# Fitting a minibinder to a bacterial S4 domain protein

The chemical problem at this site is to cover exposed nonpolar side chains while accommodating the charges and hydrogen-bonding groups scattered among them. The target is a bacterial RNA-binding S4 domain-containing protein, and the binder is a 63-residue helical miniprotein. Every structure and binding verdict here is a prediction, with no experiment behind it.

Target sequence: MMRIDILLKNLCLTKTRGMARKGCDTGSVKLNGGEVKASKEVHESDLIEIRYPDKVLVLRVTQLPSGQVSKKDRGDYFETVREMPLHRDSGGWNV

Starting binder: SSDEEDEEFARRIAREFARRAREQGASDEAFEDYLTFQAAIDDRMTDKVKKLIKKIYKELMAQ

The two are predicted to dock like this:
């Protein structure tokens, strides 16, 4: 079982777990369409949203890494299922 | 990106924070955490741009 903050770090989506926690706490990272705490366990087939200022990237976890992987290899562990513009959505962080 | 592009990007974000702060209440800590995370995932969120966002936000909230 792997926590979402560890997964994000292991996939080089964030440099540290603390950074991943900030993404979860601010609503920039969501899991299966909902708010998520950094401690939440993630599984294969889970959907992770990464919310940029002007777009939302939705990734599906295809397998869990056993540890840190390179940016080159991280695509082996998720697939991009959707990329959506974020024009009128005022949500994306918890302020 | 050019200074003009940086300013337009920063202004858009600062306006959204100001709107949220006025409508919903927002903590300075949540604002800082958002900028920190975005800098990790978005190359446009440089130290220069973060400072500009904060400056514009402060100006907007003083109105």
């Amino acid at each position: 079982m792997m926590r979402i903050d560890i997964l994000l770090k292991n996939l080089c989506l964030t440099k540290t777990r603390g950074m991943a926690r900030k993404g979860c706490d601010t609503g920039s990272v969501k899991l299966n369409g909902g708010e998520v705490k950094a401690s939440k366990e993630v599984h294969e087939s889970d959907l992770i949203e990464i919310r940029y200022p002007d777009k939302v990237l939705v990734l599906r976890v295809t397998q869990l890494p056993s540890g840190q992987v390179s940016k080159k290899d991280r695509g082996d562990y998720f697939e991009t299922v959707r990329e959506m513009p974020l024009h009128r959505d005022s949500g994306g962080w918890n302020v | 990106s050019s200074d003009e592009e940086d300013e337009e990007f920063a202004r858009r974000i600062a306006r959204e924070f100001a709107r949220r702060a006025r409508e919903q209440g927002a903590s300075d800590e949540a604002f800082e955490d958002y900028l920190t995370f975005q800098a990790a995932i978005d190359d446009r969120m440089t130290d220069k741009v973060k400072k500009l966002i904060k400056k514009i936000y402060k100006e907007l909230m003083a109105q």

Initially, the binder's second helix lies across target M19, K22, G23, T26 and S28 and reaches Y52, while its first helix meets target P53 and W93. Each candidate is compared with the template, meaning the best design so far. All substitutions are in the binder.

## 1. R20->E and Y34->W

The predicted effect of R20->E and Y34->W on binding is strongly detrimental. In the template, R20 in the first helix grazes target W93, and Y34 in the second rests against T26 and W93. The candidate has no reliable docked position, so the charge reversal cannot be separated from the larger ring.

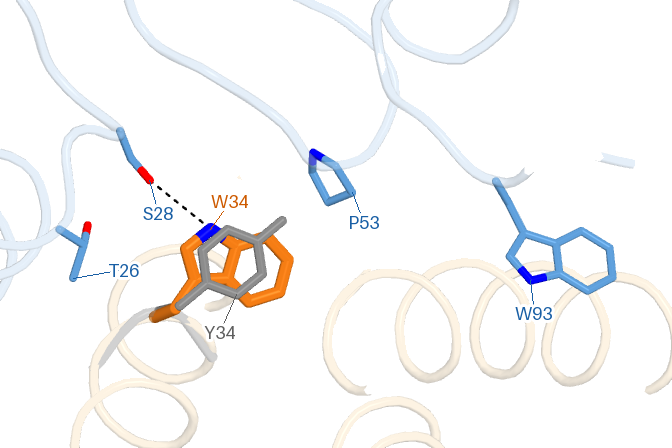
Y34->W near target T26, S28, P53 and W93, with the old side chain gray, the new one orange and target residues blue. Dashes in these pictures mark polar contacts in a single prediction; the text goes by what most predictions agree on, which may be fewer bonds.

## 2. R20->E and K54->E

The computed outcome of R20->E and K54->E for target engagement is a large loss. K54, in the third helix, has no lasting target contact to lose, and again no convincing complex forms. The shared R20->E is a suspect, but it has not appeared alone.

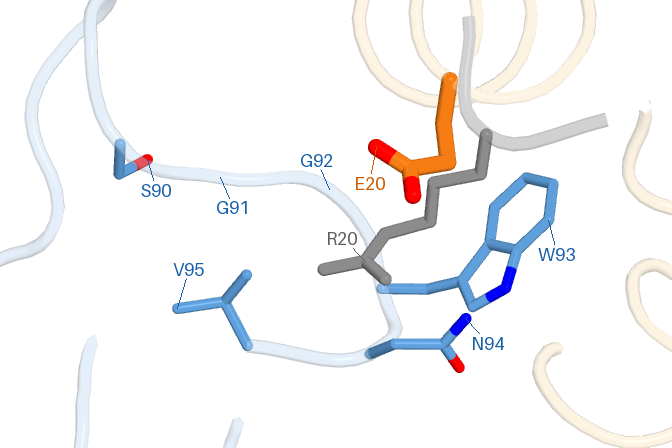
R20->E beside the target stretch from S90 to V95.

## 3. E16->D, F17->Y and D42->A

Let's talk about E16->D, F17->Y and D42->A. Together they help predicted binding, and this becomes the template. Both first-helix positions give up contact with target W93. In the loop after the second helix, D42 lay against target Y52, close to the like-charged D54; A42 instead meets P53, as does binder M45. Relieving that repulsion plausibly helps, though the three substitutions share the credit.

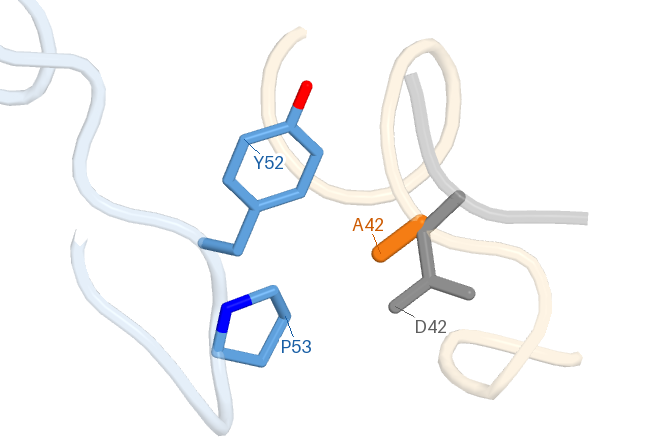
D42->A with target Y52 and P53.

## 4. I13->L, Y34->W and Q38->M

What is modeled here is I13->L, Y34->W and Q38->M, and the set appears to leave binding about the same. L13 keeps target P53 and W34 keeps T26. In the second helix, Q38 hydrogen-bonds to target S28 and the R51 backbone while touching Y52 and P53; methionine retains only P53. Those bonds are apparently dispensable here, or their loss is offset. The template stays.

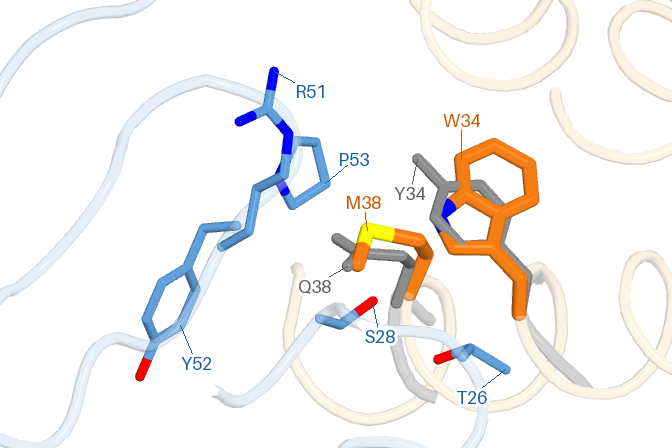
Q38->M and Y34->W among target T26, S28, R51, Y52 and P53.

## 5. F9->H, F37->Y and R44->K

F9->H, F37->Y and R44->K sharply weaken predicted binding, leaving no dependable pose. In the template, first-helix F9 covers target P53 and D54, second-helix F37 nestles among M19, K22, G23, S28 and V29, and loop residue R44 has no steady partner. Burying an added hydroxyl at 37 could be costly, as could a more polar ring at 9.

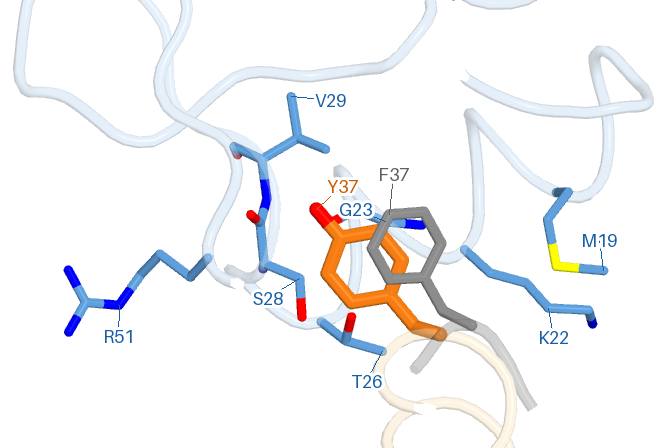
F37->Y laid onto the template's pose, near target M19, K22, G23, S28 and V29.

## 6. F9->Y, Q38->L and R44->E

Basically, F9->Y, Q38->L and R44->E push predicted binding far downward, and the docking becomes uncertain. Leucine cannot make Q38's hydrogen bonds, but neither could methionine in candidate 4. Its branched shape, the hydroxyl at 9 or an acid at 44 near target D54 might explain the difference.

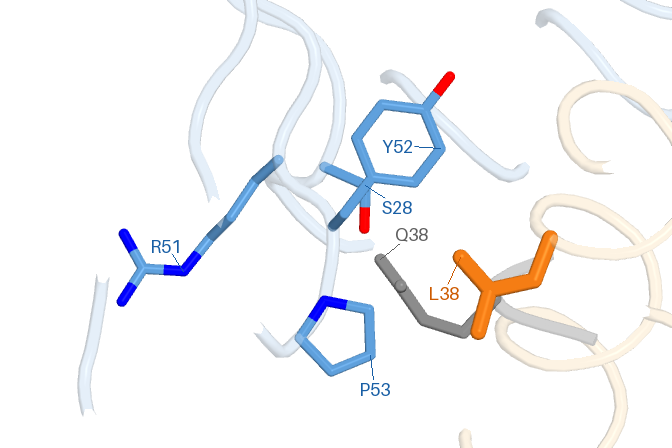
Q38->L with target S28, R51, Y52 and P53.

## 7. F9->L, A30->D and I41->F

The effect of F9->L, A30->D and I41->F on modeled binding is severely detrimental. No trustworthy pose remains. In the template's second helix, A30 brushes target T26 and I41 sits against Y52, where a phenyl ring may be too bulky. Every replacement of F9 so far accompanies a collapse, although always with other substitutions.

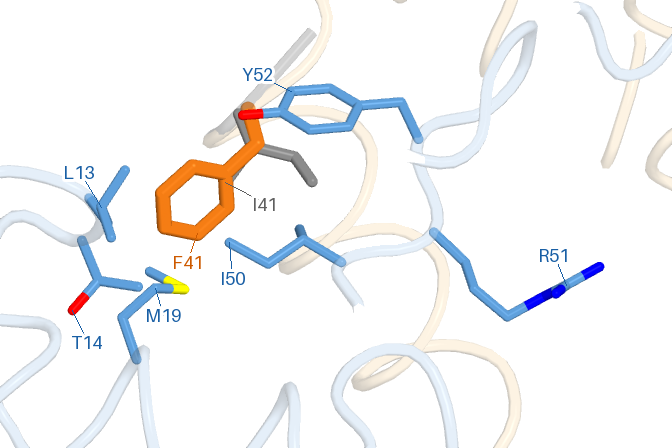
I41->F laid onto the template's pose, near target T14, M19, I50 and Y52.

## 8. A30->H, Y34->W and A40->S

The outcome of A30->H, Y34->W and A40->S for predicted engagement is an improvement, giving a new template. All three lie in the second helix, and the binder shifts its position. Where alanine only grazed target T26, H30 presses against both T26 and W93. W34 keeps T26 and S40 keeps M19. Better coverage of T26 is a reasonable explanation, but no substitution is isolated.

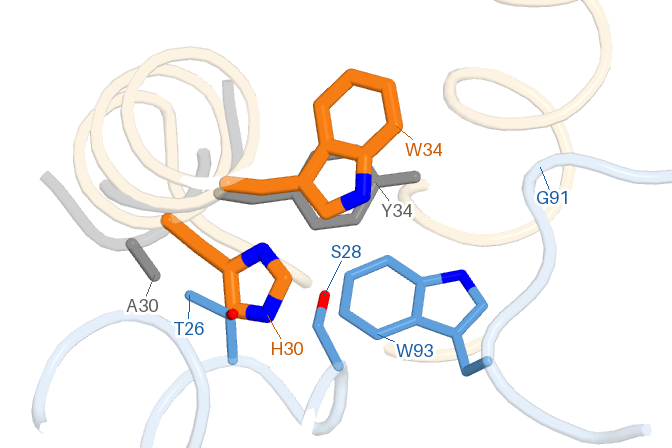
Y34->W and A30->H near target T26, S28, G91 and W93.

## 9. R12->A, D16->Q and Q38->V

Next come R12->A, D16->Q and Q38->V. They badly hurt predicted binding. Alanine removes the salt bridge from first-helix R12 to target D54, and position 16 trades G91 for glancing contacts with P53 and W93. V38 keeps P53 but loses Y52 and both hydrogen bonds. The binder moves, and although R20 gains a hydrogen bond to the target T26 backbone, F37 leaves M19. These combined losses probably outweigh the gain.

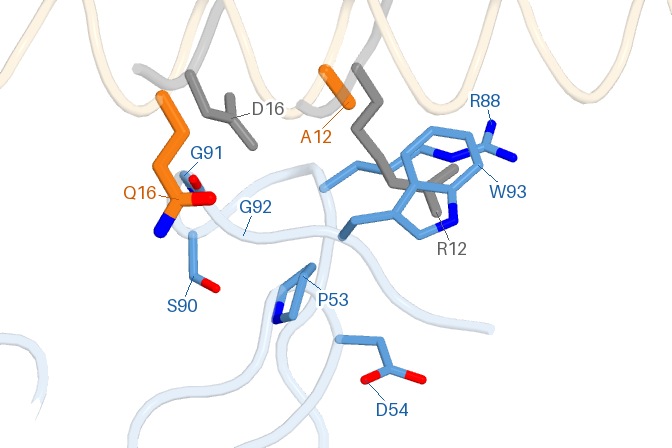
D16->Q and R12->A near target P53, D54, G91 and W93.

## 10. I13->V and K51->A

This model carries I13->V and K51->A, which appear to enhance binding and are carried forward. V13 still touches target P53, while third-helix position 51 has no steady target contact before or after. Elsewhere, binder R12 now meets target H87, and D16 forms a salt bridge with target R51. The smaller valine may let the first helix settle better, though an indirect contribution from K51->A remains possible.

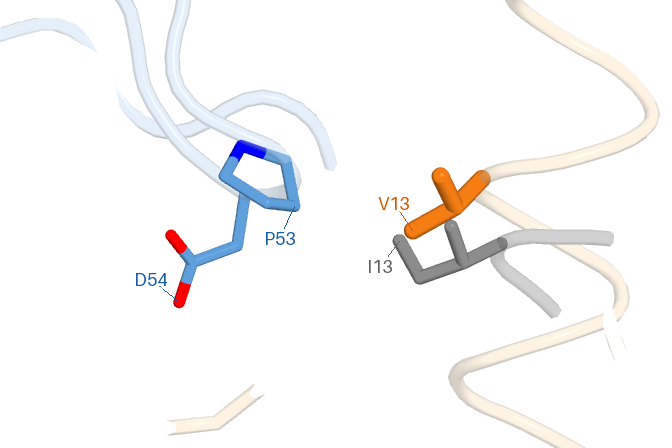
I13->V with target P53 and D54.

## 11. V13->I, R19->I and M45->F

V13->I, R19->I and M45->F greatly weaken computed binding. Positions 13 and 45 both keep target P53, and first-helix position 19 remains without a partner. However, binder F9 loses P53, and the new R12 and D16 contacts disappear. That fits a preference for valine at 13, although F45 could also crowd the proline.

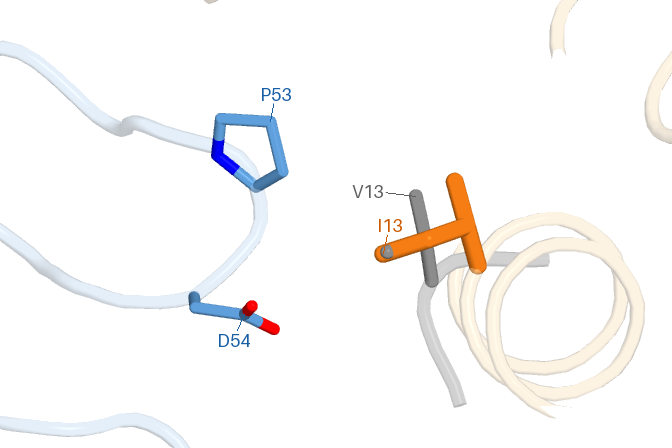
V13->I with target P53 and D54.

## 12. R20->E, T36->E and D43->P

Overall, R20->E, T36->E and D43->P move predicted binding essentially nowhere, so the template stays. Second-helix E36 preserves threonine's contacts with target M19 and K22 and adds a salt bridge to K22. Loop position 43 stays unengaged. E20 ends R20's like-charge contact with target R51, but D16's bridge to R51 also goes. Gains and losses may cancel, and R20->E is evidently tolerable in this setting.

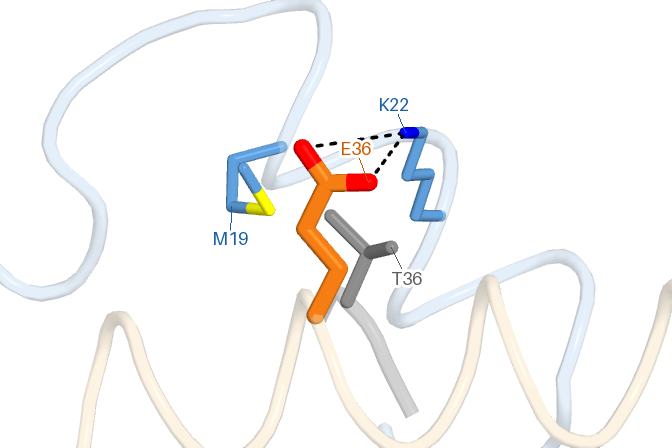
T36->E with target M19 and K22.

## 13. D33->T and I41->H

The expected effect of D33->T and I41->H on binding is highly detrimental. In the second helix, T33 touches target K22 and T26 but cannot replace aspartate's salt bridge to K22. H41 keeps Y52 and adds T14, while binder F37 loses T14, V13 loses P53 and R12 loses H87. The missing charge or an intrusive ring at 41 could be unsettling both helices.

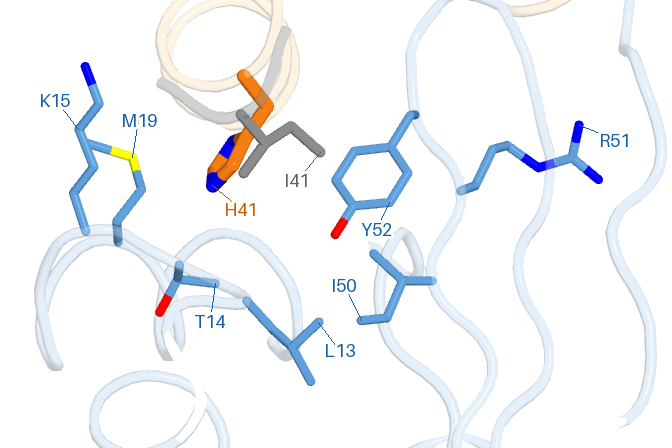
I41->H near target T14, M19, I50 and Y52.

## 14. R20->E and E32->R

For modeled engagement, the outcome of R20->E and E32->R is no real change, and neither is kept. Second-helix position 32 has no lasting target contact with either charge. E20 again lets go of target R51, and D16's salt bridge again vanishes, perhaps cancelling the benefit of removing repulsion.

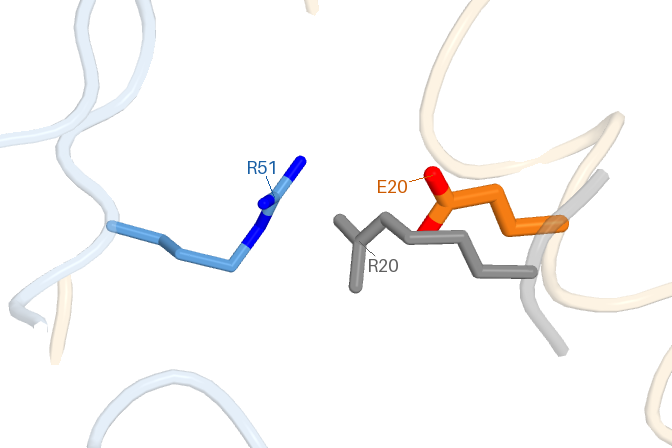
R20->E with target R51.

## 15. R20->E, A26->L and T36->E

Consider R20->E, A26->L and T36->E. They make little difference to predicted binding, so the template holds. Loop position 26 stays out of contact, and E20 repeats the losses at target R51. This time E36 only skims target M19 and K22, without a salt bridge, and F37 loses T14. The contacts do not explain why this costs so little.

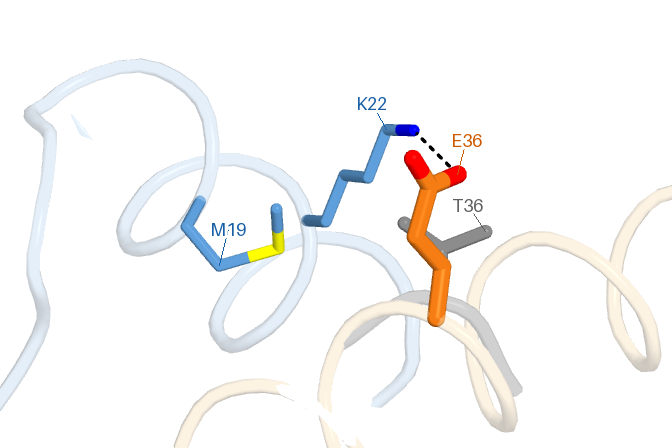
T36->E beside target M19 and K22.

## 16. R12->T, H30->L and S40->F

Modeled here are R12->T, H30->L and S40->F, which appear to impair binding. T12 loses target H87. H30 hydrogen-bonds to the target T26 backbone in the template, whereas leucine only brushes D25 and T26. F40 extends from M19 to T14 and K15, and binder F37 gains I50, but the added packing seemingly cannot repay the losses.

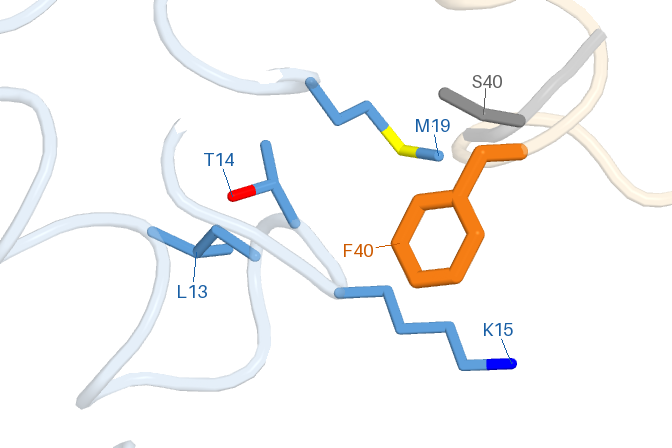
S40->F with target L13, T14, K15 and M19.

## 17. F9->N, D16->N and Q24->K

F9->N, D16->N and Q24->K weaken predicted binding by a wide margin. N9 abandons target P53 and D54, and N16 exchanges the R51 salt bridge for faint contacts with G91 and N94. In the shifted pose, first-helix K24 pairs with target E35 and V13 reaches W93, while R20 loses R51 and F37 loses T14. Since other candidates tolerate losing D16's bridge, removing the F9 ring is the stronger suspect.

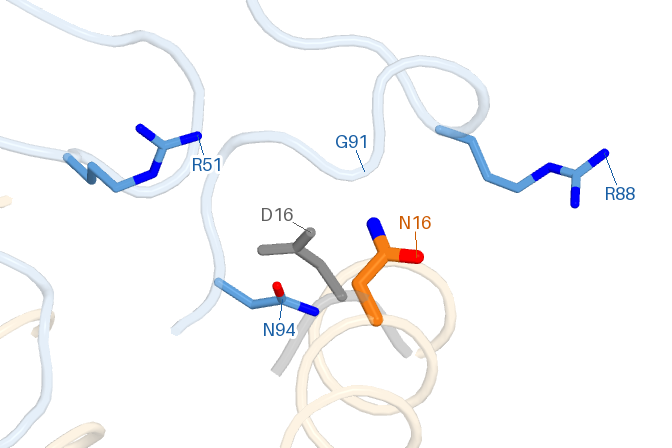
D16->N near target R51, R88, G91 and N94.

## 18. R20->W, Q24->L and F37->E

Basically, R20->W, Q24->L and F37->E drive predicted binding steeply down, with no credible pose. In the template, R20 touches target R51, Q24 grazes E35, and F37 fits among T14, M19, K22, G23 and S28. Putting a carboxylate in that sheltered spot is the likeliest problem, since stripping away its water is expensive, though W20 and L24 may contribute.

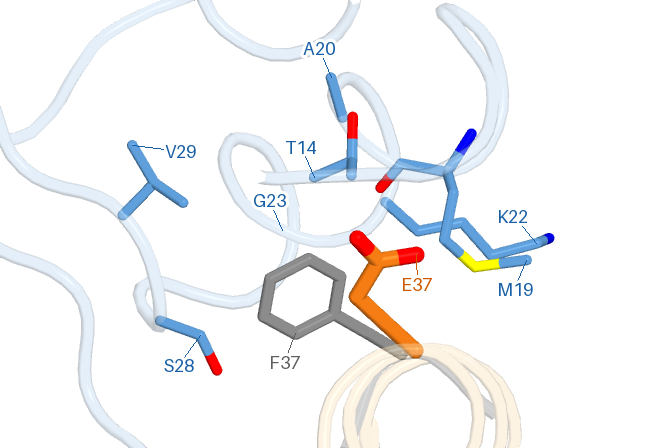
F37->E laid onto the template's pose, near target T14, M19, K22, G23 and S28.

## 19. V13->A and R20->I

The computed effect of V13->A and R20->I on binding is very unfavorable. A13 still touches target P53, but I20 leaves R51 and only grazes T26. Binder M45 loses P53 and F37 loses T14. Because E20 also leaves R51 without much penalty on this template, an undersized alanine or isoleucine's own shape is a more plausible cause.

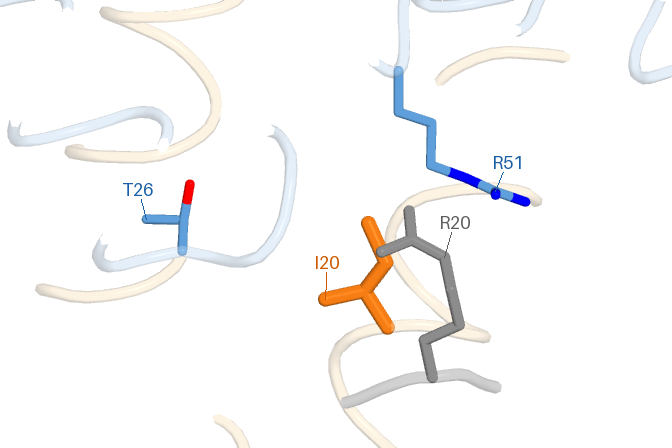
R20->I with target T26 and R51.

## What this target asks of a binder

The best design is candidate 10, with a confidently modeled interface and predicted binding far better than the start. It carries E16->D, F17->Y, D42->A, A30->H, Y34->W, A40->S, I13->V and K51->A.

Final binder: SSDEEDEEFARRVARDYARRAREQGASDEHFEDWLTFQASIADRMTDKVKALIKKIYKELMAQ

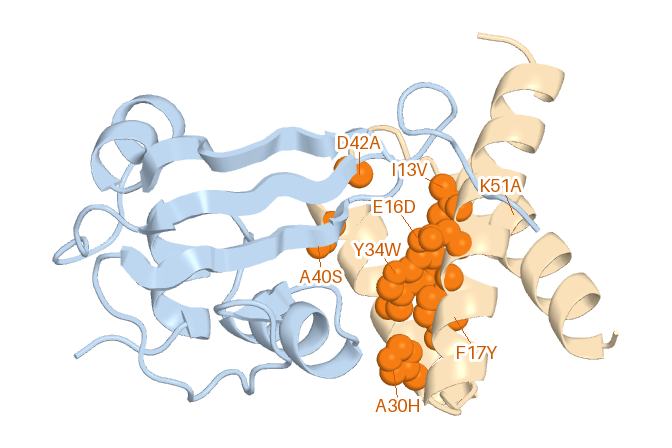
The whole final complex, with the target pale blue, the binder pale orange and side chains that differ from the start as orange spheres.

Because the substitutions come in groups, individual preferences are inferences. The predictions favor two nonpolar anchors: binder F37 against the target surface around M19 and G23, and a cluster of F9, V13, A42 and M45 around target P53, with aliphatic I41 against Y52. Valine appears to be the best size tried at 13. Binder H30 and W34 cover target T26, and a small residue at 40 suits M19.

Around those anchors, the models favor binder D33 opposite target K22, D16 opposite R51, R12 against H87, and Q38 hydrogen-bonding to S28 and the R51 backbone. The D16 and Q38 interactions can each be lost without a net penalty in some settings.

The predictions argue against replacing F9, adding polarity at 37, putting a ring at 41 or placing an acid at 42 near target D54. Extra peripheral salt bridges bring no net predicted gain in these candidates, so preserving the fit of both anchors comes first.